Editing a nanobody against a Halobacillus dabanensis post-transcriptional regulator

Target, the post-transcriptional regulator (possibly one domain of it): MDRNTLAYYLEDLWSKGFKLSDEDVQFIYFGKNSTNATEWKTIIALRMTLKIQKSFDPSFFISVLEYVSSPHIKQKRQAYEAIESRLSIAETTNH

Starting nanobody, numbered sequentially along the chain: QVQLVESGGGLVQPGGSLRLSCAASGFILSRADVGWYRQAPGKQRELVARFYVSIMATYADSVKGRFTISGDNAKNTVYLQMNSLKPEDTAVYYCNAKISSFFTNTRREDYWGQGTQVTVSS

The two are predicted to dock like this:
Amino acid sequence: MDRNTLAYYLEDLWSKGFKLSDEDVQFIYFGKNSTNATEWKTIIALRMTLKIQKSFDPSFFISVLEYVSSPHIKQKRQAYEAIESRLSIAETTNH
Amino acid sequence: QVQLVESGGGLVQPGGSLRLSCAASGFILSRADVGWYRQAPGKQRELVARFYVSIMATYADSVKGRFTISGDNAKNTVYLQMNSLKPEDTAVYYCNAKISSFFTNTRREDYWGQGTQVTVSS
């Protein structure tokens, strides 16, 4: 079943009106491969990038992807918790 | 403090070559989304080449096969090698860097250089 694949997620975004350029999509796959990230970690990094930046930001996406690609993160809940915890710290020190 | 400093522009005959440089201080350029833009008189600024976090390069159709973007991380510099130059390439060329980091600063930062003139004429 493909509903947890990166391809399915990108198609879902497109159908909901959030249209990434061909170049953005190409970069997402290059970033996934360069970090050896799994499909689901790549989806989480992309989802969080779009939520926080309101657009696709390549440098932010890569930084999140590198963070969640840590081998100790084995579940989606762990990835979201790690991201949210780190963002809370960053907001405190940057404001 | 953040700066982008462009260099390498000049006057060149059609068919000639130039290499533009964009040197950064105050941040790591290889972690940025870097773009070369150009603006000719009476025209809108257009993206010429983009270097996605040093991982992937893309080019406008008008320059594919003639222009190459590359980086030198040790010098914190990105280059635009421009070959087979045409009069249509005459413009002010600008370096742009967009950077955001999950680790240090989630606020997106957008920096521009001052521009460098490229003139292609007989």

All structures and binding outcomes here are computed predictions, with no affinity measurements behind them.

Design 1. The nanobody edit Arg31Phe replaces a CDR1 residue that forms a salt bridge with target Glu66. It is predicted to be severely damaging. Phenylalanine only grazes target Ser59, and although binder Tyr52 gains hydrogen bonds to target Asp24, binder Val53 and Met56 lose some packing. Leaving the glutamate without its positive partner is a likely cause.

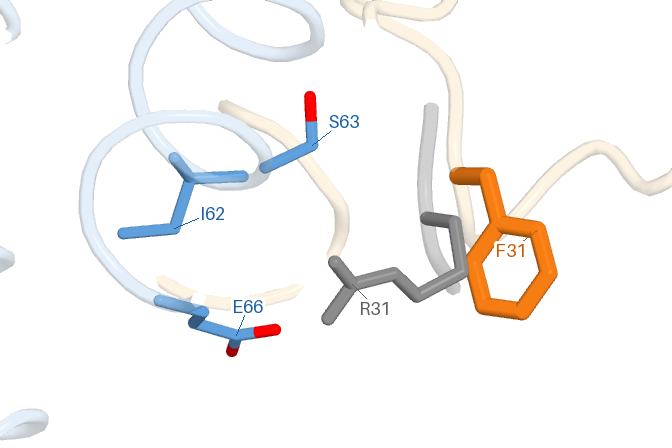
Arg31Phe beside target Ile62, Ser63 and Glu66, with the old side chain gray, the new one orange and the target's residues blue. These views use one predicted model apiece and draw its polar contacts as dashes; the text counts only contacts that most of the models share.

Design 2. Val53Ile + Ser101Arg + Asn105Asp alters a CDR2 valine packed against target Phe27, Pro58, Ser59 and Ile62, plus two CDR3 residues with only glancing contacts. The combination is computed to be strongly unfavorable. No reliable binding pose emerges, so the effects of added bulk and added charge cannot be separated.

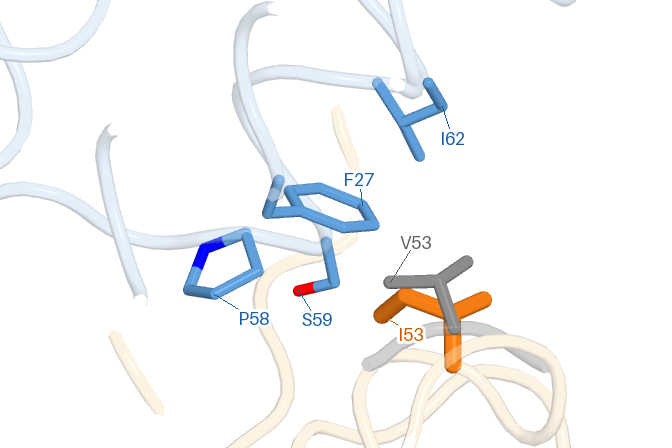
Val53Ile with target Phe27, Pro58, Ser59 and Ile62.

Design 3. Val53Leu alone lengthens the side chain resting on that largely hydrophobic patch. The edit is predicted to be damaging. Leucine reaches the same target residues, so the contacts do not explain the loss; the space may simply suit the more compact valine.

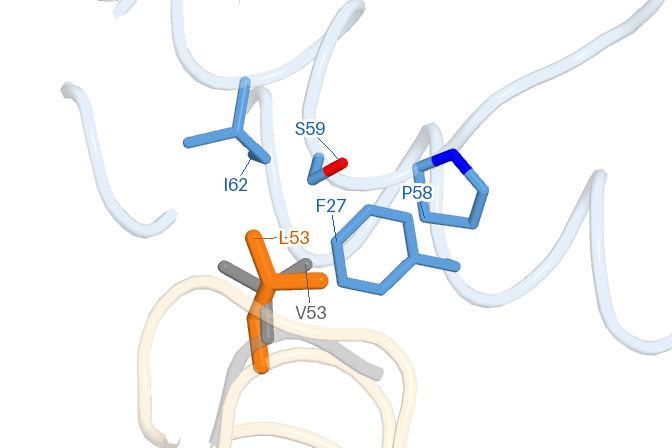
Val53Leu with target Phe27, Pro58, Ser59 and Ile62.

Design 4. In Tyr52Asp + Thr58Ile + Phe103Leu, the CDR2 tyrosine packs against target Glu23, Phe27 and Pro58, the threonine against Glu23, and the CDR3 phenylalanine against Ser63 and Tyr67. Together the edits are predicted to be highly damaging. The complex cannot be modelled with confidence. Trading an aromatic ring for a negative charge near target Glu23 is a plausible liability, but it is not tested alone.

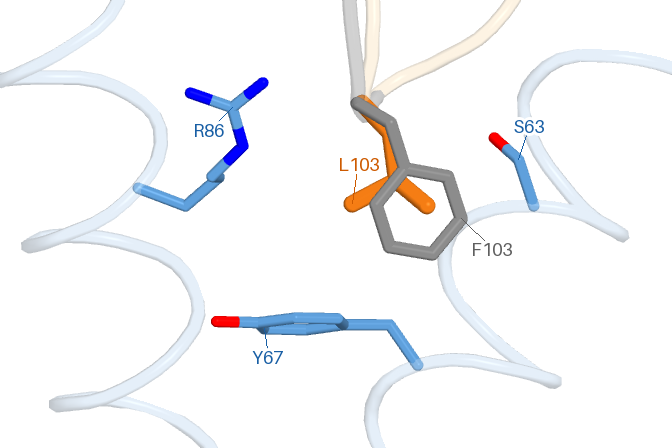
Phe103Leu with target Ser63, Tyr67 and Arg86.

Design 5. Ile55Gly + Ser100Gly + Phe103Leu pairs the same edit at 103 with two glycines. Binder Ile55 lies against target Phe27, Phe30 and Ile62, while binder Ser100 hydrogen-bonds through its backbone to target Ser59 and Phe60. The result is computed to be very unfavorable, with no dependable pose. Glycines could both remove packing and loosen the loops, though no single edit can be blamed.

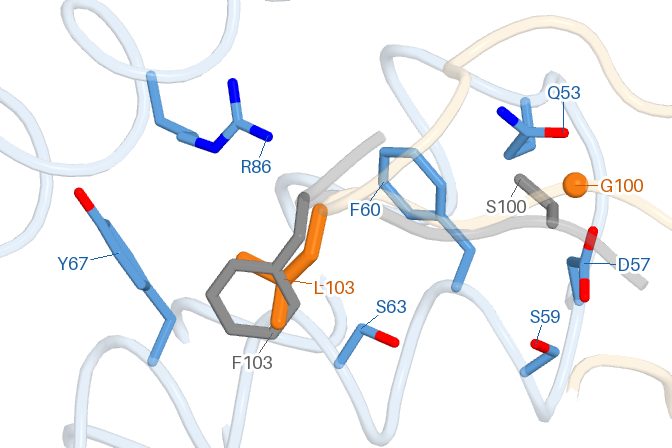
Phe103Leu and Ser100Gly with target Gln53, Asp57, Ser59, Phe60, Ser63, Tyr67 and Arg86.

Design 6. Val53Met puts a long, flexible chain where valine meets target Phe27, Pro58, Ser59 and Ile62. This is predicted to be severely damaging. Methionine keeps the other contacts but loses Pro58. Taken with leucine, it suggests that a short, branched shape matters here as well as hydrophobicity.

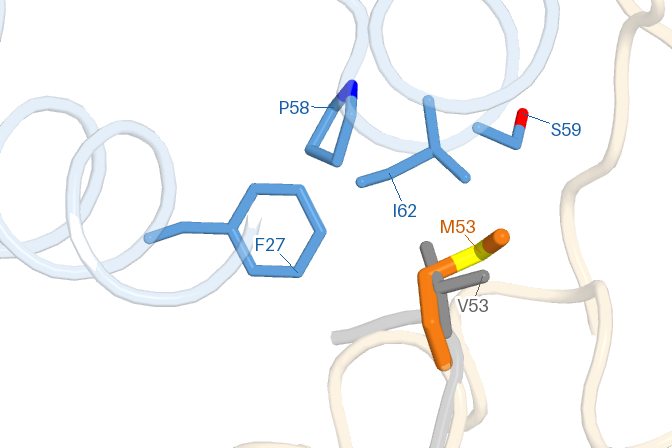
Val53Met with target Phe27, Pro58, Ser59 and Ile62.

Design 7. Asn105His changes a CDR3 residue that just brushes target Asn94. The edit is predicted to be tolerated, with no clear gain, and the starting nanobody remains the working design. Histidine only skims target Phe60 and Asn94, so neither side chain seems to contribute much.

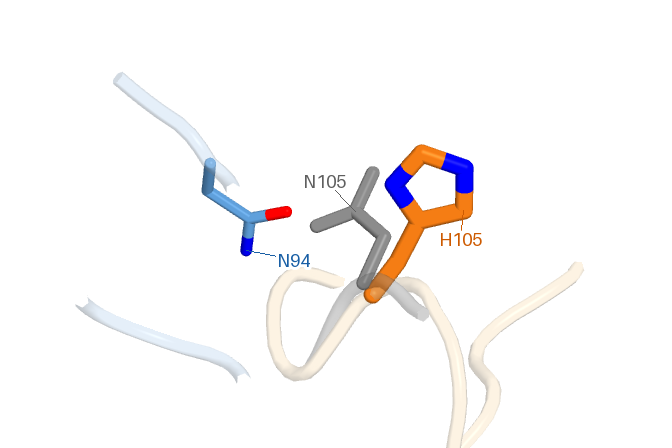
Asn105His with target Asn94.

Design 8. Ala32Ser adds a hydroxyl to a CDR1 residue in faint contact with target Ser59. It is computed to be unfavorable. That contact persists, but binder Asp33 now sits near the like-charged target Asp57, and binder Thr106 loses its hold on target Gln53 and Phe60. The cost probably comes indirectly, through shifted loops.

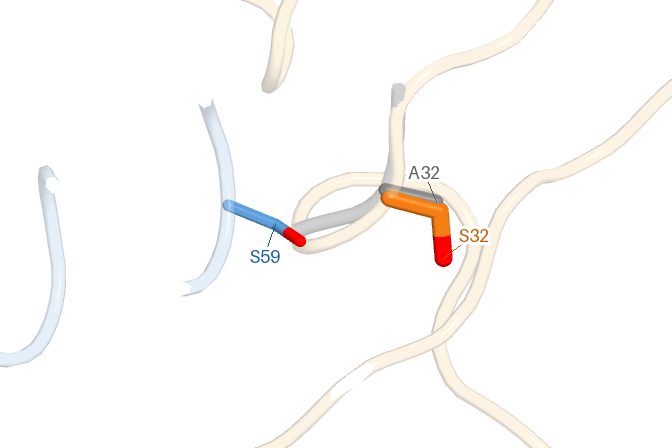
Ala32Ser with target Ser59.

Design 9. Phe103Leu now comes alone, replacing a residue that packs on target Ser63 and Tyr67 and makes a backbone hydrogen bond to Arg86. The edit is predicted to be advantageous and enters the working design. Leucine keeps Tyr67 and the hydrogen bond while exchanging packing on Ser63 for packing on Arg86, and binder Arg31 gains a backbone hydrogen bond to target Ser59. Leucine may fit between the tyrosine and arginine better than a rigid ring does. Designs 4 and 5 thus contained an edit that helps on its own.

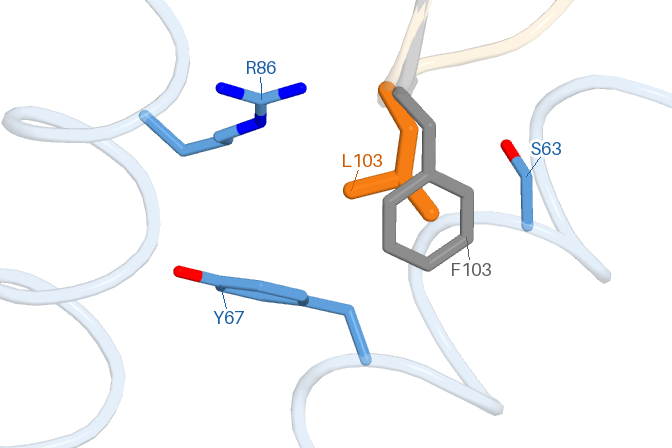
Phe103Leu with target Ser63, Tyr67 and Arg86.

Design 10. Asp33Ser + Arg50Leu + Leu103Ile changes a CDR1 aspartate packed on target Pro58, a CDR2 arginine that grazes it, and the new leucine. Relative to the working design, the set is computed to be unfavorable. Isoleucine preserves leucine's contacts, but positions 33 and 50 both slacken their contact with Pro58, and binder Arg31 loses its bond to target Ser59. Any of these differences could contribute.

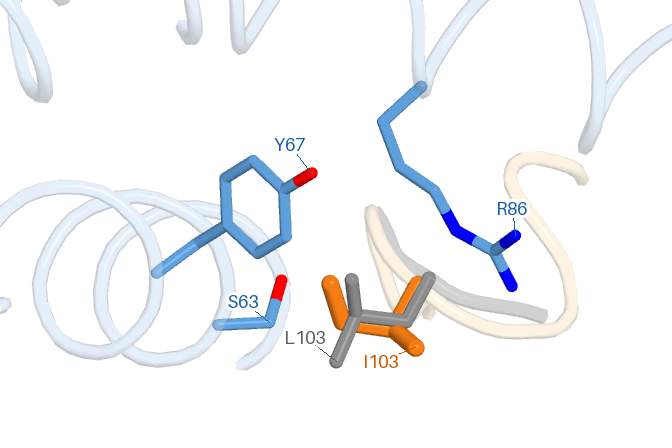
Leu103Ile with target Ser63, Tyr67 and Arg86.

Design 11. Ser100His enlarges a residue that, in the working design, hydrogen-bonds to target Gln53, Ser59 and Phe60 and packs on Phe60. The prediction is that it is damaging. Histidine retains these interactions, yet binder Arg31 loses its bond to target Ser59, and binder Thr106 lets go of target Gln53 and Phe60. The ring may be displacing its neighbors.

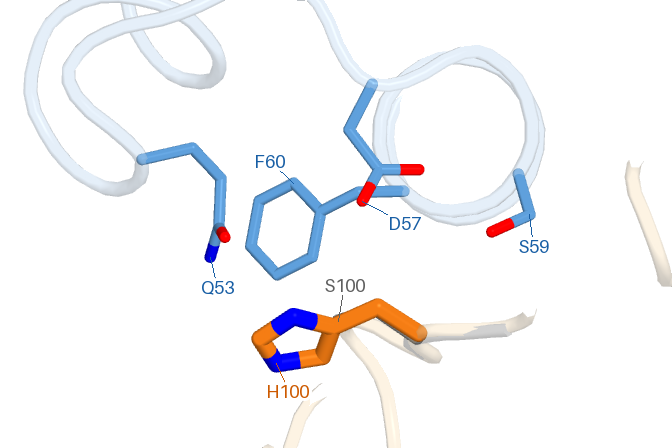
Ser100His with target Gln53, Asp57, Ser59 and Phe60.

Design 12. Thr58Ser + Ile99Val + Asn105Gly trims residues that now lightly touch target Glu23, Ser59 and Asn94, respectively. The trio is predicted to be tolerated but brings no improvement and is not kept. Gly105 skims target Leu87, Ala90 and Glu91. Gains elsewhere, including binder Thr106 packing on target Ile52, appear to offset losses such as the bonds from binder Ser100 to target Gln53 and Ser59.

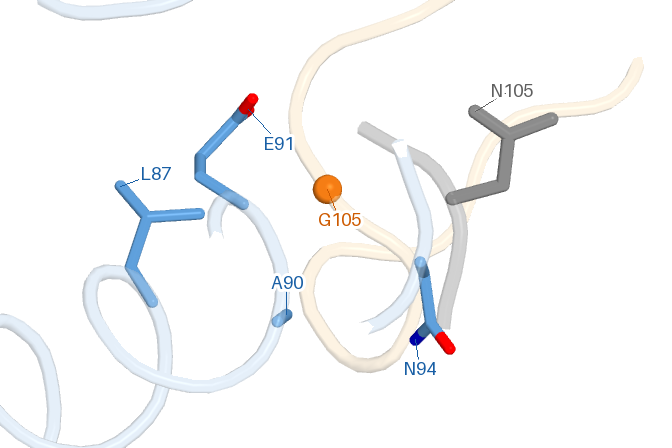
Asn105Gly with target Leu87, Ala90, Glu91 and Asn94.

Design 13. Thr58Ser + Ile99Pro + Phe102Tyr combines two peripheral positions with a CDR3 phenylalanine nestled among target Phe60, Ser63, Val64, Tyr67, Ile83, Arg86 and Leu87. This set is computed to be strongly unfavorable and yields no trustworthy pose. Proline might distort CDR3, and the hydroxyl might disturb the pocket, but this design cannot distinguish the causes.

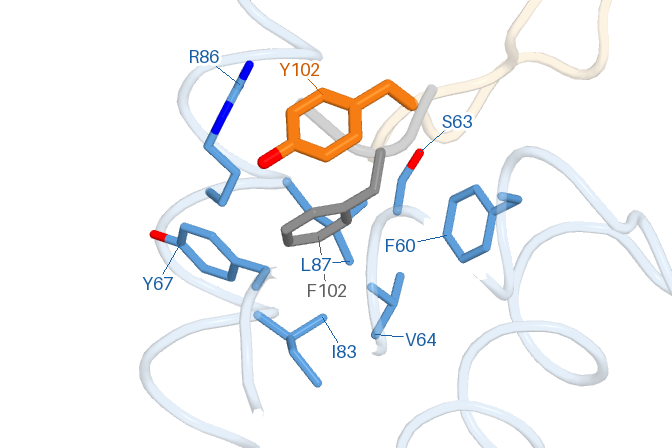
Phe102Tyr with target Phe60, Ser63, Val64, Tyr67, Ile83, Arg86 and Leu87.

Design 14. Phe102Tyr by itself adds only a hydroxyl to the ring in that pocket. It is predicted to be damaging, though less so than design 13. Tyrosine keeps the packing and adds hydrogen bonds to the backbone of target Ala82 and Ile83. These apparently fail to repay the cost of burying a larger, more polar group.

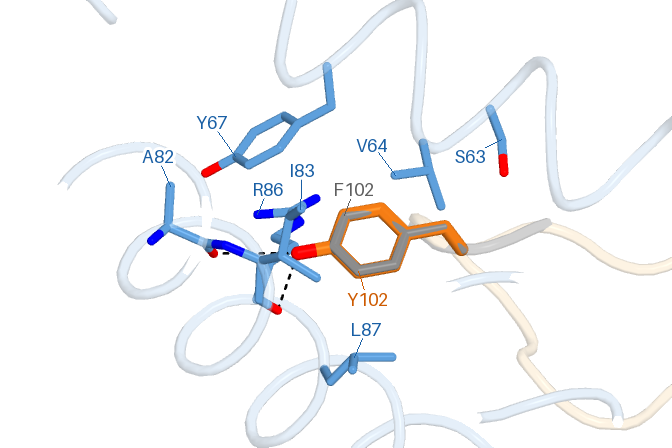
Phe102Tyr with target Ser63, Val64, Tyr67, Ala82, Ile83, Arg86 and Leu87.

Design 15. Ile99Leu + Asn105Gly + Glu109Tyr edits CDR3 residues at the margins: the first grazes target Ser59, the second Asn94, and the third has no stable contact. The combination is computed to be favorable, and all three edits join the working design. The new residues still make little or no contact. However, binder Tyr52 gains a hydrogen bond to target Asp24, binder Met56 packs on target Glu23, and binder Thr106 moves from target Phe60 to Ile52. The loops may be better seated, but no edit earns individual credit, and Asn105Gly also appeared in the neutral design 12.

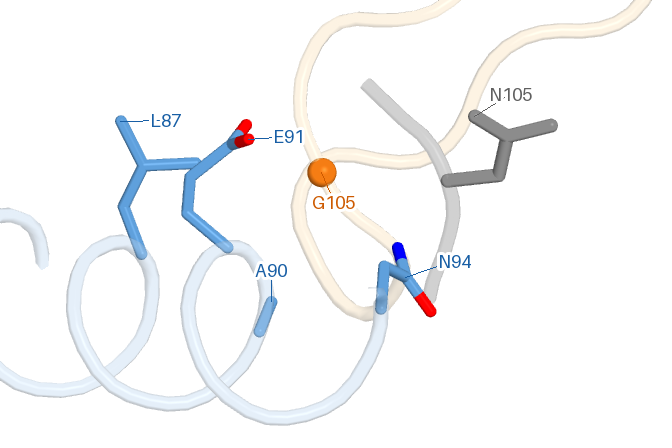
Asn105Gly with target Leu87, Ala90, Glu91 and Asn94.

Design 16. Phe102Leu places a smaller side chain in the pocket lined by target Phe60, Val64, Tyr67, Ile83, Arg86 and Leu87. It is predicted to be advantageous and is carried forward. Leucine still packs on all of these, giving up packing on target Ser63 while keeping the backbone hydrogen bond to it. Binder Ile55 also reaches target Ser34. Alongside the tyrosine result, this suggests a snug pocket that prefers a compact, nonpolar occupant.

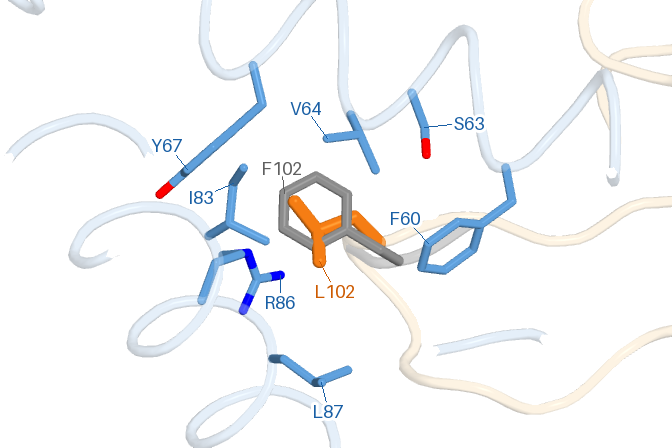
Phe102Leu with target Phe60, Ser63, Val64, Tyr67, Ile83, Arg86 and Leu87.

Design 17. Leu103Val shortens the neighboring residue, which lies against target Tyr67 and Arg86. The computed effect is strongly unfavorable. Valine loses both contacts, and its backbone bonds to target Asn94 instead of Arg86. Binder Leu102 loses target Ile83, and binder Thr106 loses target Ile52 and Gln53. Valine is probably too short to hold the loop tip in place.

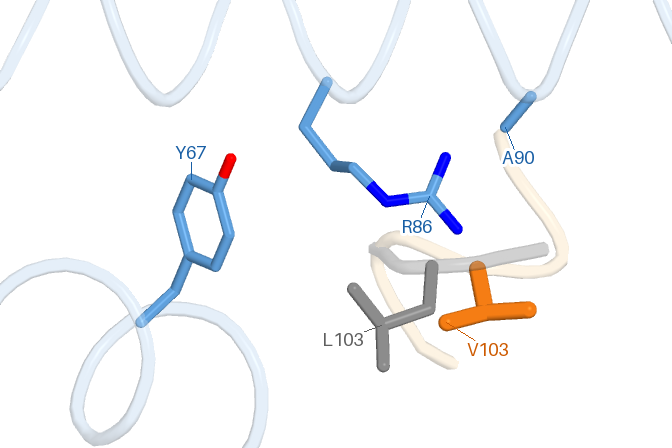
Leu103Val with target Tyr67, Arg86 and Ala90.

Design 18. Ser101Trp introduces a bulky ring where serine has only slight contact with target Phe60 and Ser63. It is predicted to be severely damaging, leaving the working design unchanged. Tryptophan packs on Ser63, but binder Leu102, Leu103 and Thr106 lose contacts with target Ile83, Tyr67 and Gln53, respectively. The ring likely props CDR3 away from the surface.

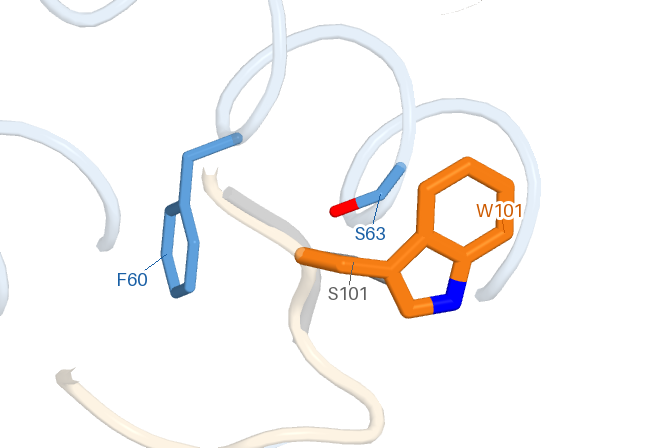
Ser101Trp with target Phe60 and Ser63.

The best overall is design 16, carrying Ile99Leu + Phe102Leu + Phe103Leu + Asn105Gly + Glu109Tyr. Its interface is modelled with confidence, and it is predicted to be highly advantageous relative to the start.

Final nanobody: QVQLVESGGGLVQPGGSLRLSCAASGFILSRADVGWYRQAPGKQRELVARFYVSIMATYADSVKGRFTISGDNAKNTVYLQMNSLKPEDTAVYYCNAKLSSLLTGTRRYDYWGQGTQVTVSS

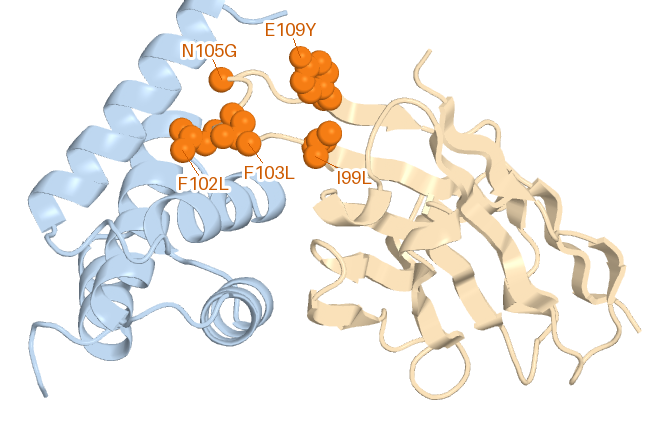
The whole final complex, with the target pale blue, the binder pale orange and the side chains that differ from the start as orange spheres.

For this target, the predictions favor well-fitted nonpolar side chains on two mostly helical patches. In CDR3, leucine at 102 fills the pocket around target Phe60, Val64, Ile83 and Leu87, while leucine at 103 reaches target Tyr67 and Arg86. In CDR2, Tyr52, Val53, Ile55 and Met56 cover the patch around target Phe27, Phe30, Pro58 and Ile62. Of these, only position 53 is tested alone, and it prefers valine.

Around this packing, the predictions favor a positive Arg31 opposite target Glu66 and small serines at binder positions 100 and 101, with Ser100 hydrogen-bonding to target Gln53, Ser59 and Phe60. Binder Thr106 and Arg108 also engage target Gln53 in the final model, though neither is edited. Binder position 105 appears permissive. The changes they disfavor are losing the charge at 31, a hydroxyl at 32 or on the ring at 102, longer chains at 53, rings at 100 or 101, and a side chain as short as valine at 103.